User: The target is the molybdopterin synthase catalytic subunit from a Gammaproteobacteria bacterium.

Target sequence: MIKLSKNPFNPYQELAKWTKIQENGKYGACCNFIGTMRDFNLSDNVTHMSLQHYDKMTIKQLENITKICQDKFKIIDSLMIHRIGDIEPNDTIVLIATISAHRDEAFKSCRFLIEELKHKATFWKQETLKNTQKRWVLGN

Starting nanobody, numbered sequentially along the chain: QVQLVESGGGLVQAGGSLRLSCAASGFTVRFYPMAWYRQAPGKEREWVAAIAGPRGNAKYADSVKGRFTISRDNAKNTVYLQMNSLKPEDTAVYYCYVLIYESYWGQGTQVTVSA

Predicted structure:
Amino acid sequence: MIKLSKNPFNPYQELAKWTKIQENGKYGACCNFIGTMRDFNLSDNVTHMSLQHYDKMTIKQLENITKICQDKFKIIDSLMIHRIGDIEPNDTIVLIATISAHRDEAFKSCRFLIEELKHKATFWKQETLKNTQKRWVLGN
Amino acid sequence: QVQLVESGGGLVQAGGSLRLSCAASGFTVRFYPMAWYRQAPGKEREWVAAIAGPRGNAKYADSVKGRFTISRDNAKNTVYLQMNSLKPEDTAVYYCYVLIYESYWGQGTQVTVSA
């Protein structure tokens, strides 16, 4: 399950909604990762961030990452919600979750998704510093 | 580009059946919650059914539960709404829906149920 969110989201509410749609008694483990915006990067204070993306490429990248994960690991489902647009410190940037029968597959698949997202998904990042200057930073 | 194209609407007598199709492009339906909505003349658009998750878990509005079945064919990238035991109250334009980074709607397909 993939979502790109223009708006702030509560990762705990999204996780609760997603787990409710799962079949009862079929999974024994859930692993999740929540990435948040820090108020610093590269030894500077960061007050605002804009995440830009290329819609076709981002959708294809997230689908391919998810497909490879689901083919490689014995998981029941995966969740990926990534924030786009304008972001403030403490905002959730990403929620990743995986469910499986056993804990080993949940840990491995969750780690796989976050590492693949970091290395293969292309987001253009503009940071606004405390002194009001802006800079472009590539990556997640 | 994300596109949704509905088909299979028409005129049917009460108690009849129709099957709606939503052909999707620009994304893979398996990875996103998909829904059907409907809008009767002069009314707000209302949720009818949804399908989500790798196994295709389905949910229904109370007004259609037991009469309508949502399904999908991942190989065809298509979502279906099987509508049975149709009533005049089911008369509406039916819309396919997905949320990716924004809301996407199909053009709609008219369903008319005569008494």

Advisor: All structures and binding effects here come from computed models of the complex, not from measurements.

User: The nanobody's Phe27, in CDR1, only grazes the target's Glu63. What does F27D do?

Advisor: It is predicted to diminish binding, and the mutant has no reliable placement on the target. A negative charge near Glu63 may be unwelcome, or the ring may help shape the loop.

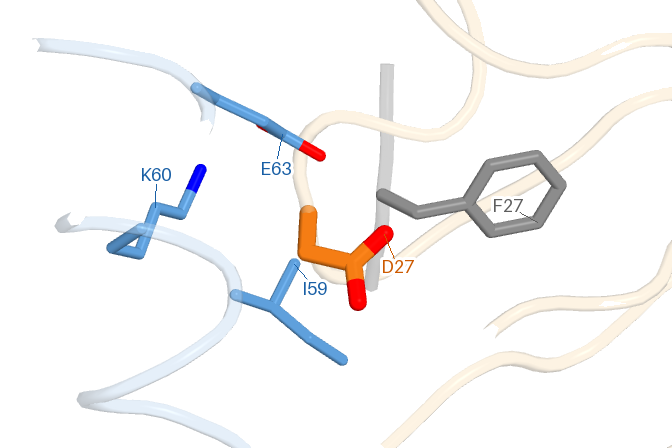
F27D overlaid on the earlier pose near Ile59, Lys60 and Glu63, with the old side chain gray, the new one orange and target residues blue. These views use one predicted model apiece and draw its polar contacts as dashes; a bond that most other predictions lack is treated as absent in the text.

User: Phe31 in CDR1 lies against the target's Ile2, Glu63, Thr66 and Lys67, and its backbone hydrogen-bonds to that of Ile2. How about F31L?

Advisor: This mutant ranks lower, with an uncertain pose. Leucine is still hydrophobic, but probably cannot cover the span between the target's first strand and its helix as the ring does.

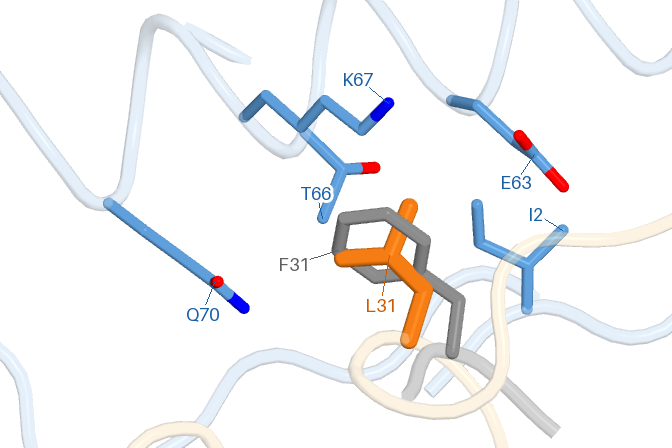
F31L with the target's Ile2, Glu63, Thr66, Lys67 and Gln70.

User: What about F31P together with I100V? Ile100, in CDR3, touches the target's Ile59 and shares a backbone hydrogen bond with its Leu4.

Advisor: The pair is predicted to be damaging, and no convincing complex emerges. Both mutations shrink a contacting side chain, and proline also constrains the backbone, but their effects cannot be separated.

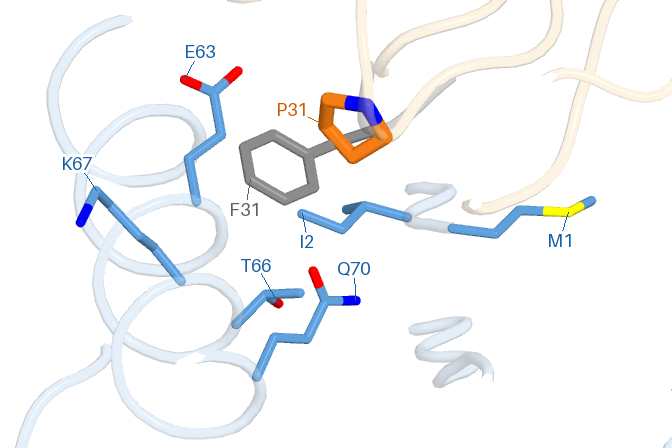
F31P overlaid on the earlier pose, with the target's Met1, Ile2, Glu63, Thr66, Lys67 and Gln70.

User: Tyr32 in CDR1 rests against the target's Ile2 and Glu63 and hydrogen-bonds to the latter. How does Y32V fare?

Advisor: It ranks lower, and its position on the target is unresolved. Valine has neither the ring nor the hydroxyl, so it likely gives up both packing and polar contact.

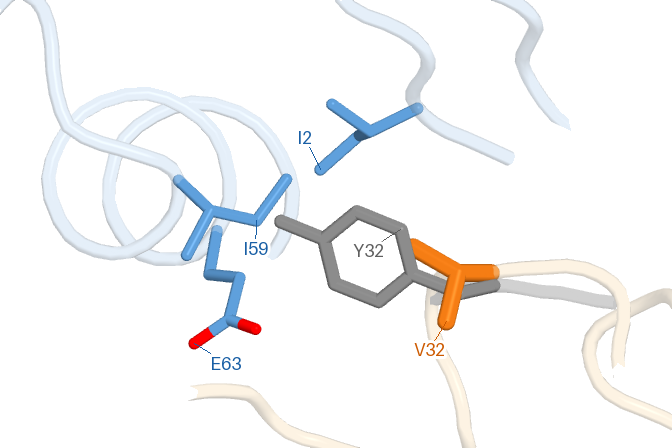
Y32V with the target's Ile2, Ile59 and Glu63.

User: Asn57 in CDR2 hydrogen-bonds to the backbone of the target's Ile21, and Glu102 in CDR3 forms a salt bridge with its Lys6. What happens with N57P and E102Y?

Advisor: Together they are predicted to diminish binding, leaving no trustworthy pose. Proline cannot donate a hydrogen bond and tyrosine lacks the negative charge, so either could be responsible.

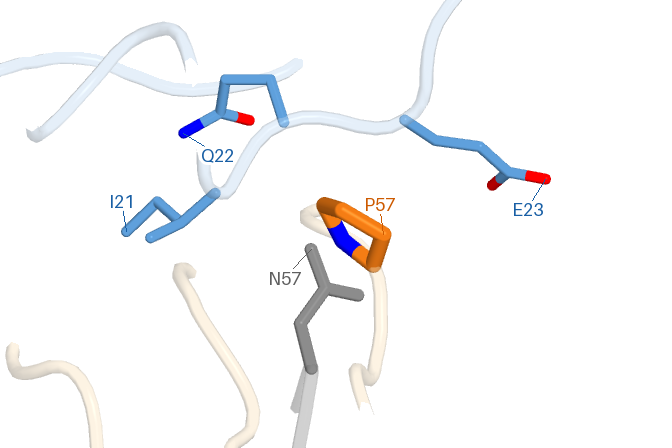
N57P with the target's Ile21, Gln22 and Glu23.

User: Leu99 in CDR3 sits against the target's Lys3. What about L99Y?

Advisor: It is predicted to boost binding greatly, and this mutant becomes the running best. Tyr99 has the same partner, so the contacts alone don't explain the gain. An aromatic face may suit the lysine's long chain and positive charge better than leucine does.

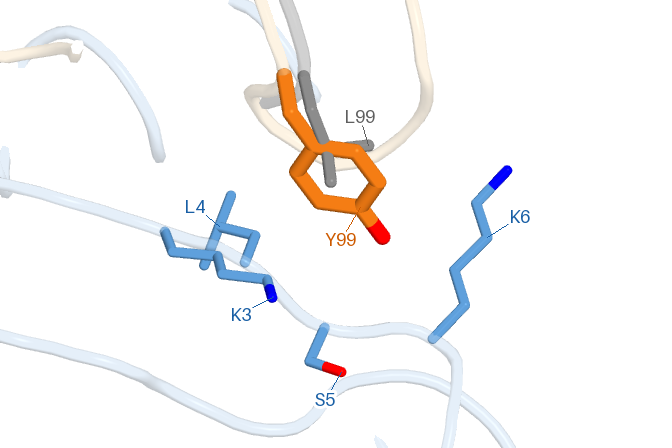
L99Y with the target's Lys3, Leu4, Ser5 and Lys6.

User: With Tyr99 in place, Phe31 still touches the target's Ile2, Glu63, Thr66 and Lys67. What does F31V do?

Advisor: The mutant ranks far below the running best and cannot be placed with confidence. As with leucine and proline, a smaller, nonaromatic side chain seems unable to fill this site.

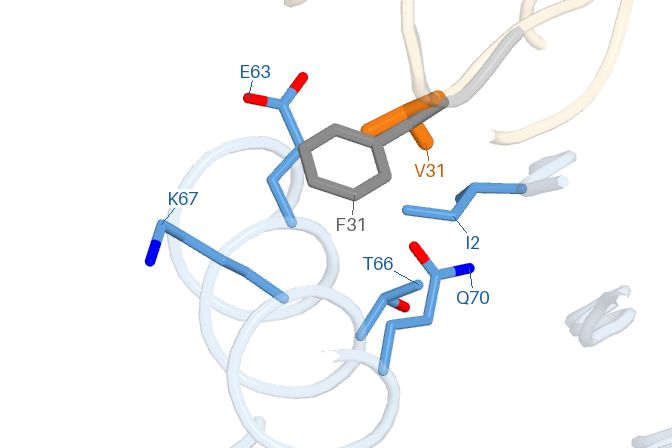
F31V overlaid on the earlier pose, with the target's Ile2, Glu63, Thr66, Lys67 and Gln70.

User: Phe27 now brushes the target's Ile59 and Glu63. How about F27W?

Advisor: That is predicted to be highly damaging, with no dependable pose. Since both a small acid and a larger ring fare poorly, Phe27 may support the shape of CDR1. Its faint target contacts explain little.

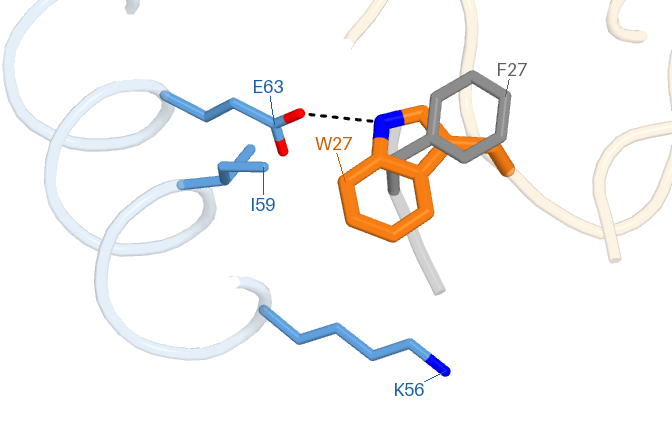
F27W with the target's Lys56, Ile59 and Glu63.

User: Thr28 in CDR1 hydrogen-bonds to the target's Glu63 through both backbone and side chain. What is the effect of T28S?

Advisor: It is predicted to be tolerated, ranking about level, so the running best keeps threonine. Ser28 makes the same hydrogen bonds, which suggests that the hydroxyl matters more than the methyl group.

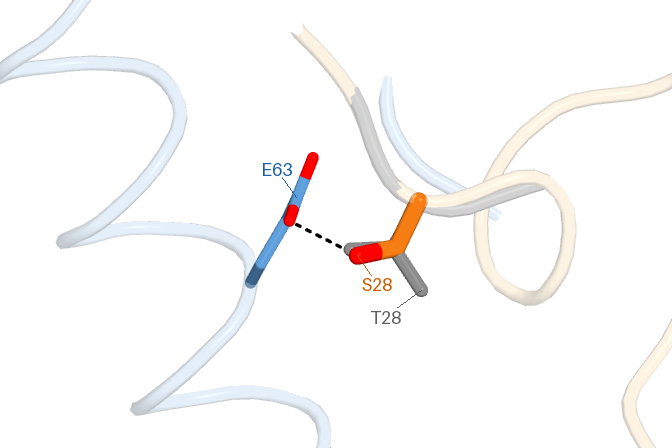
T28S with the target's Glu63.

User: Pro54 in CDR2 currently touches the target's Gln70 and Asp77. What does P54K do?

Advisor: This mutant ranks higher and becomes the running best. Lys54 keeps those neighbors, adds the target's Ile76, and hydrogen-bonds to the backbone of Ile75. Its own backbone also bonds to Asp77, probably using the amide hydrogen that proline lacks.

Elsewhere, the nanobody's Asn57 settles against the target's Ile21, while the hydrogen bonds from Arg30 to the target's Gln70 and from Tyr101 to its Asp55 drop out. The gains apparently outweigh those losses.

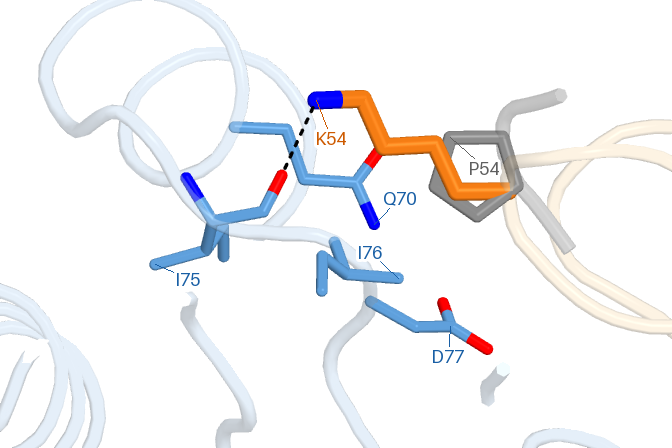
P54K with the target's Gln70, Ile75, Ile76 and Asp77.

User: Pro33 in CDR1 contacts the target's Met1, while Ala52 in CDR2 hardly reaches Met1 and Ile21. What about P33L with A52V?

Advisor: The combination is predicted to be advantageous, and both mutations join the running best. Val52 nestles against Met1 and Ile21, whereas Leu33 only skims Met1. The nanobody's Tyr101 regains its bond to the target's Asp55, and Lys54 loses touch with Ile76. Fuller hydrophobic packing is a plausible reason, though neither mutation appears alone to earn the credit.

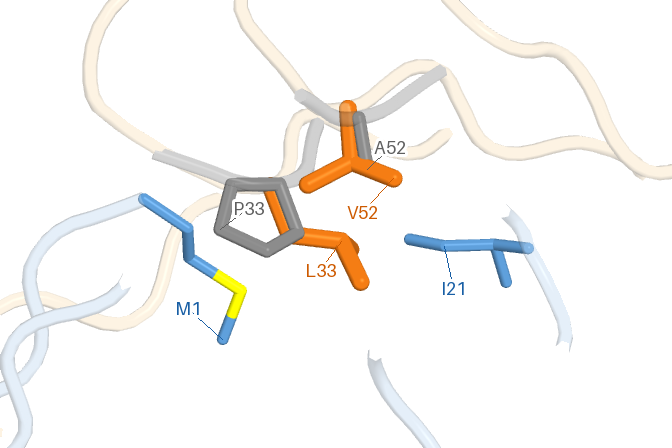
A52V and P33L with the target's Met1 and Ile21.

User: Arg30 in CDR1 again hydrogen-bonds to the target's Gln70. Arg55 in CDR2 forms a salt bridge with its Glu23 and touches its Ile76. How do R30Q and R55N fare together?

Advisor: Predicted binding is essentially unchanged, and neither is kept. Gln30 has no lasting target contact, and Asn55 hydrogen-bonds to the backbone of Ile76 instead. The nanobody's Lys54 returns to Ile76, and Asn57 bonds to the target's Gln22. These contacts may offset the losses, or the arginines may contribute little.

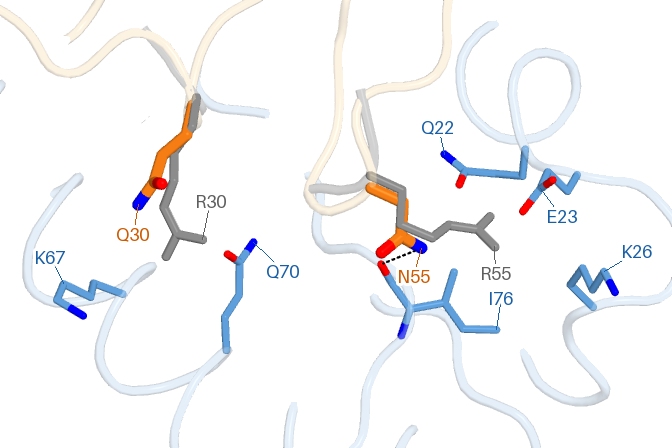
R55N and R30Q with the target's Gln22, Glu23, Lys26, Lys67, Gln70 and Ile76.

User: Ile100 still touches the target's Ile59 and pairs with the backbone of its Leu4. What about I100Q?

Advisor: It ranks lower than the running best. Gln100 still reaches Ile59, but the backbone bond to Leu4 disappears. The nanobody's Tyr101 leaves Ile59 and picks up the target's Lys6, and Lys54 touches Ile76. A branched hydrophobic residue probably holds CDR3 against the target's strand better than flexible, polar glutamine.

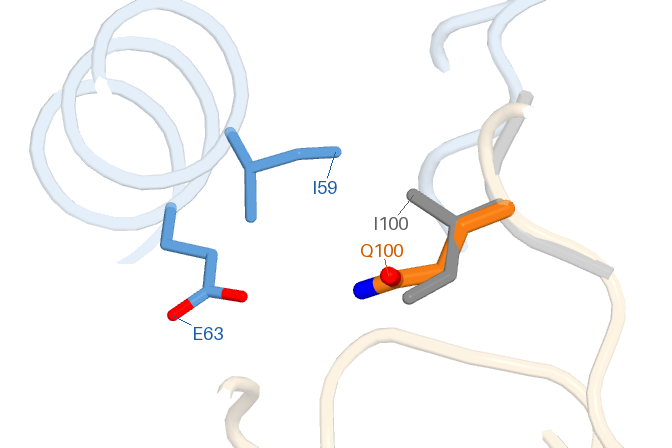
I100Q with the target's Ile59 and Glu63.

User: Tyr101 in CDR3 lies against the target's Leu4, Asp55 and Ile59 and hydrogen-bonds to Asp55. What if Y101W is combined with R55H, at the nanobody arginine that meets Glu23 and Ile76?

Advisor: The pair is predicted to be neutral and is not carried forward. Trp101 keeps the packing and adds the target's Lys6, but loses the hydrogen bond. His55 gives up the salt bridge, stays against Ile76 and bonds to its backbone. Each position seems to trade one contact for another, although opposing effects could be cancelling.

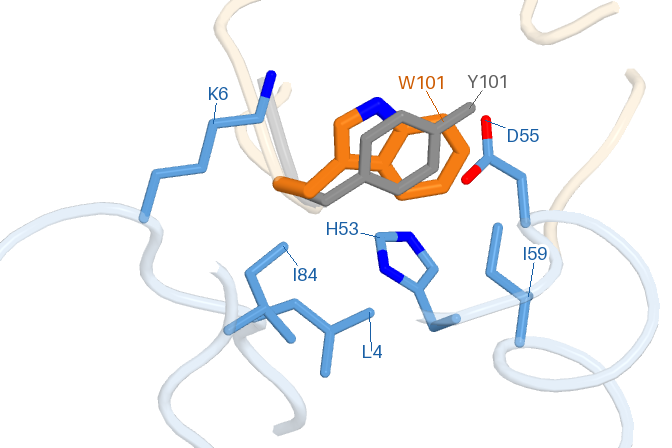
Y101W with the target's Leu4, Lys6, His53, Asp55, Ile59 and Ile84.

User: What about T28R with F31L? Thr28 hydrogen-bonds to the target's Glu63, and Phe31 spans its Ile2, Glu63, Thr66 and Lys67.

Advisor: This mutant ranks much lower. Arg28 keeps the backbone bond and lies along Glu63 in a salt bridge, and Lys54 touches the target's Ile76. Leu31 retains Ile2, backbone bond included, and Glu63, but loses Thr66 and Lys67. That lost helix contact is a likely cause, since F31L also ranks lower alone, though Arg28 may share the blame.

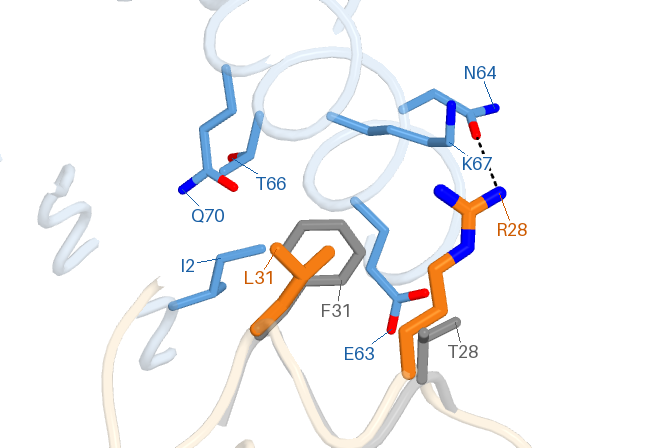
F31L and T28R with the target's Ile2, Glu63, Asn64, Thr66, Lys67 and Gln70.

User: Tyr32 contacts the target's Ile2 and Glu63, and Arg55 its Glu23 and Ile76. What do Y32E and R55Y do?

Advisor: They are predicted to diminish binding sharply, and the model finds no settled arrangement. Glu32 would remove the ring and put a negative charge beside Glu63. That is the likelier culprit, given Y32V and the neutral mutants that replace Arg55, but it is not isolated.

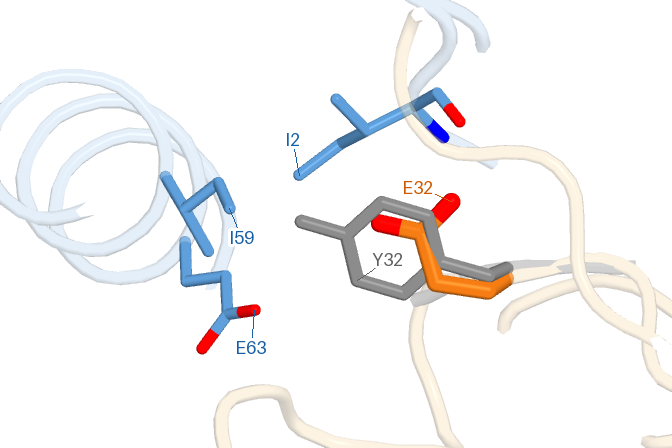
Y32E overlaid on the earlier pose, with the target's Ile2, Ile59 and Glu63.

User: Thr28 bonds to the target's Glu63, while Lys54 touches its Gln70 and bonds to its Ile75 and Asp77. How about T28D with K54D?

Advisor: The prediction is a severe loss of binding, with no credible pose. Each new aspartate would face a target acid, Glu63 or Asp77, so repulsion at either site or both is plausible.

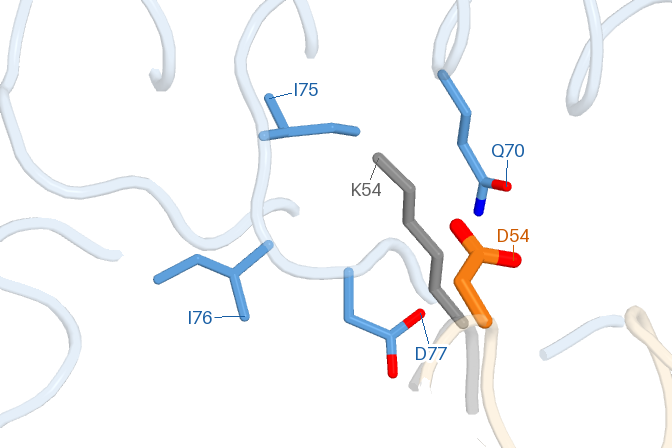
K54D overlaid on the earlier pose, with the target's Gln70, Ile75, Ile76 and Asp77.

User: Which design is best overall, and what does this target want from a binder?

Advisor: The best carries P33L, A52V, P54K and L99Y. It ranks far higher than the start, and its interface is confidently predicted.

Final sequence: QVQLVESGGGLVQAGGSLRLSCAASGFTVRFYLMAWYRQAPGKEREWVAAIVGKRGNAKYADSVKGRFTISRDNAKNTVYLQMNSLKPEDTAVYYCYVYIYESYWGQGTQVTVSA

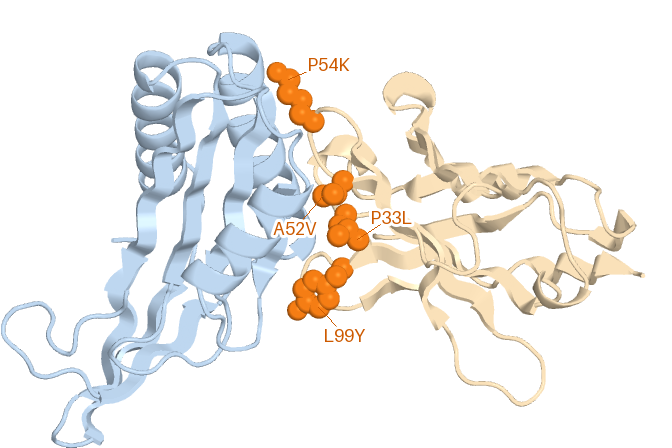
The final complex, with the target pale blue, the nanobody pale orange and the side chains that differ from the start as orange spheres.

The predictions favor gripping the target's first strand and the nearby helix together. In CDR1, that means aromatic Phe31 and Tyr32 against the target's Ile2 and Glu63, a small hydroxyl residue at 28 for Glu63, and phenylalanine retained at 27.

In CDR3, they favor tyrosine at 99 against the target's Lys3, and isoleucine at 100, touching its Ile59 and pairing with the backbone of its Leu4. A large aromatic suits 101, and Glu102 keeps its salt bridge to the target's Lys6, though its own contribution is not isolated.

In CDR2, they favor lysine at 54 beside the target's Ile75 and Asp77, and valine at 52, together with CDR1's Leu33, near its Met1 and Ile21. The nanobody's positions 30 and 55 appear more forgiving.

The predictions argue against shrinking the CDR1 aromatics, enlarging Phe27, putting a flexible polar residue at 100, or bringing acidic side chains near the target's Glu63 and Asp77.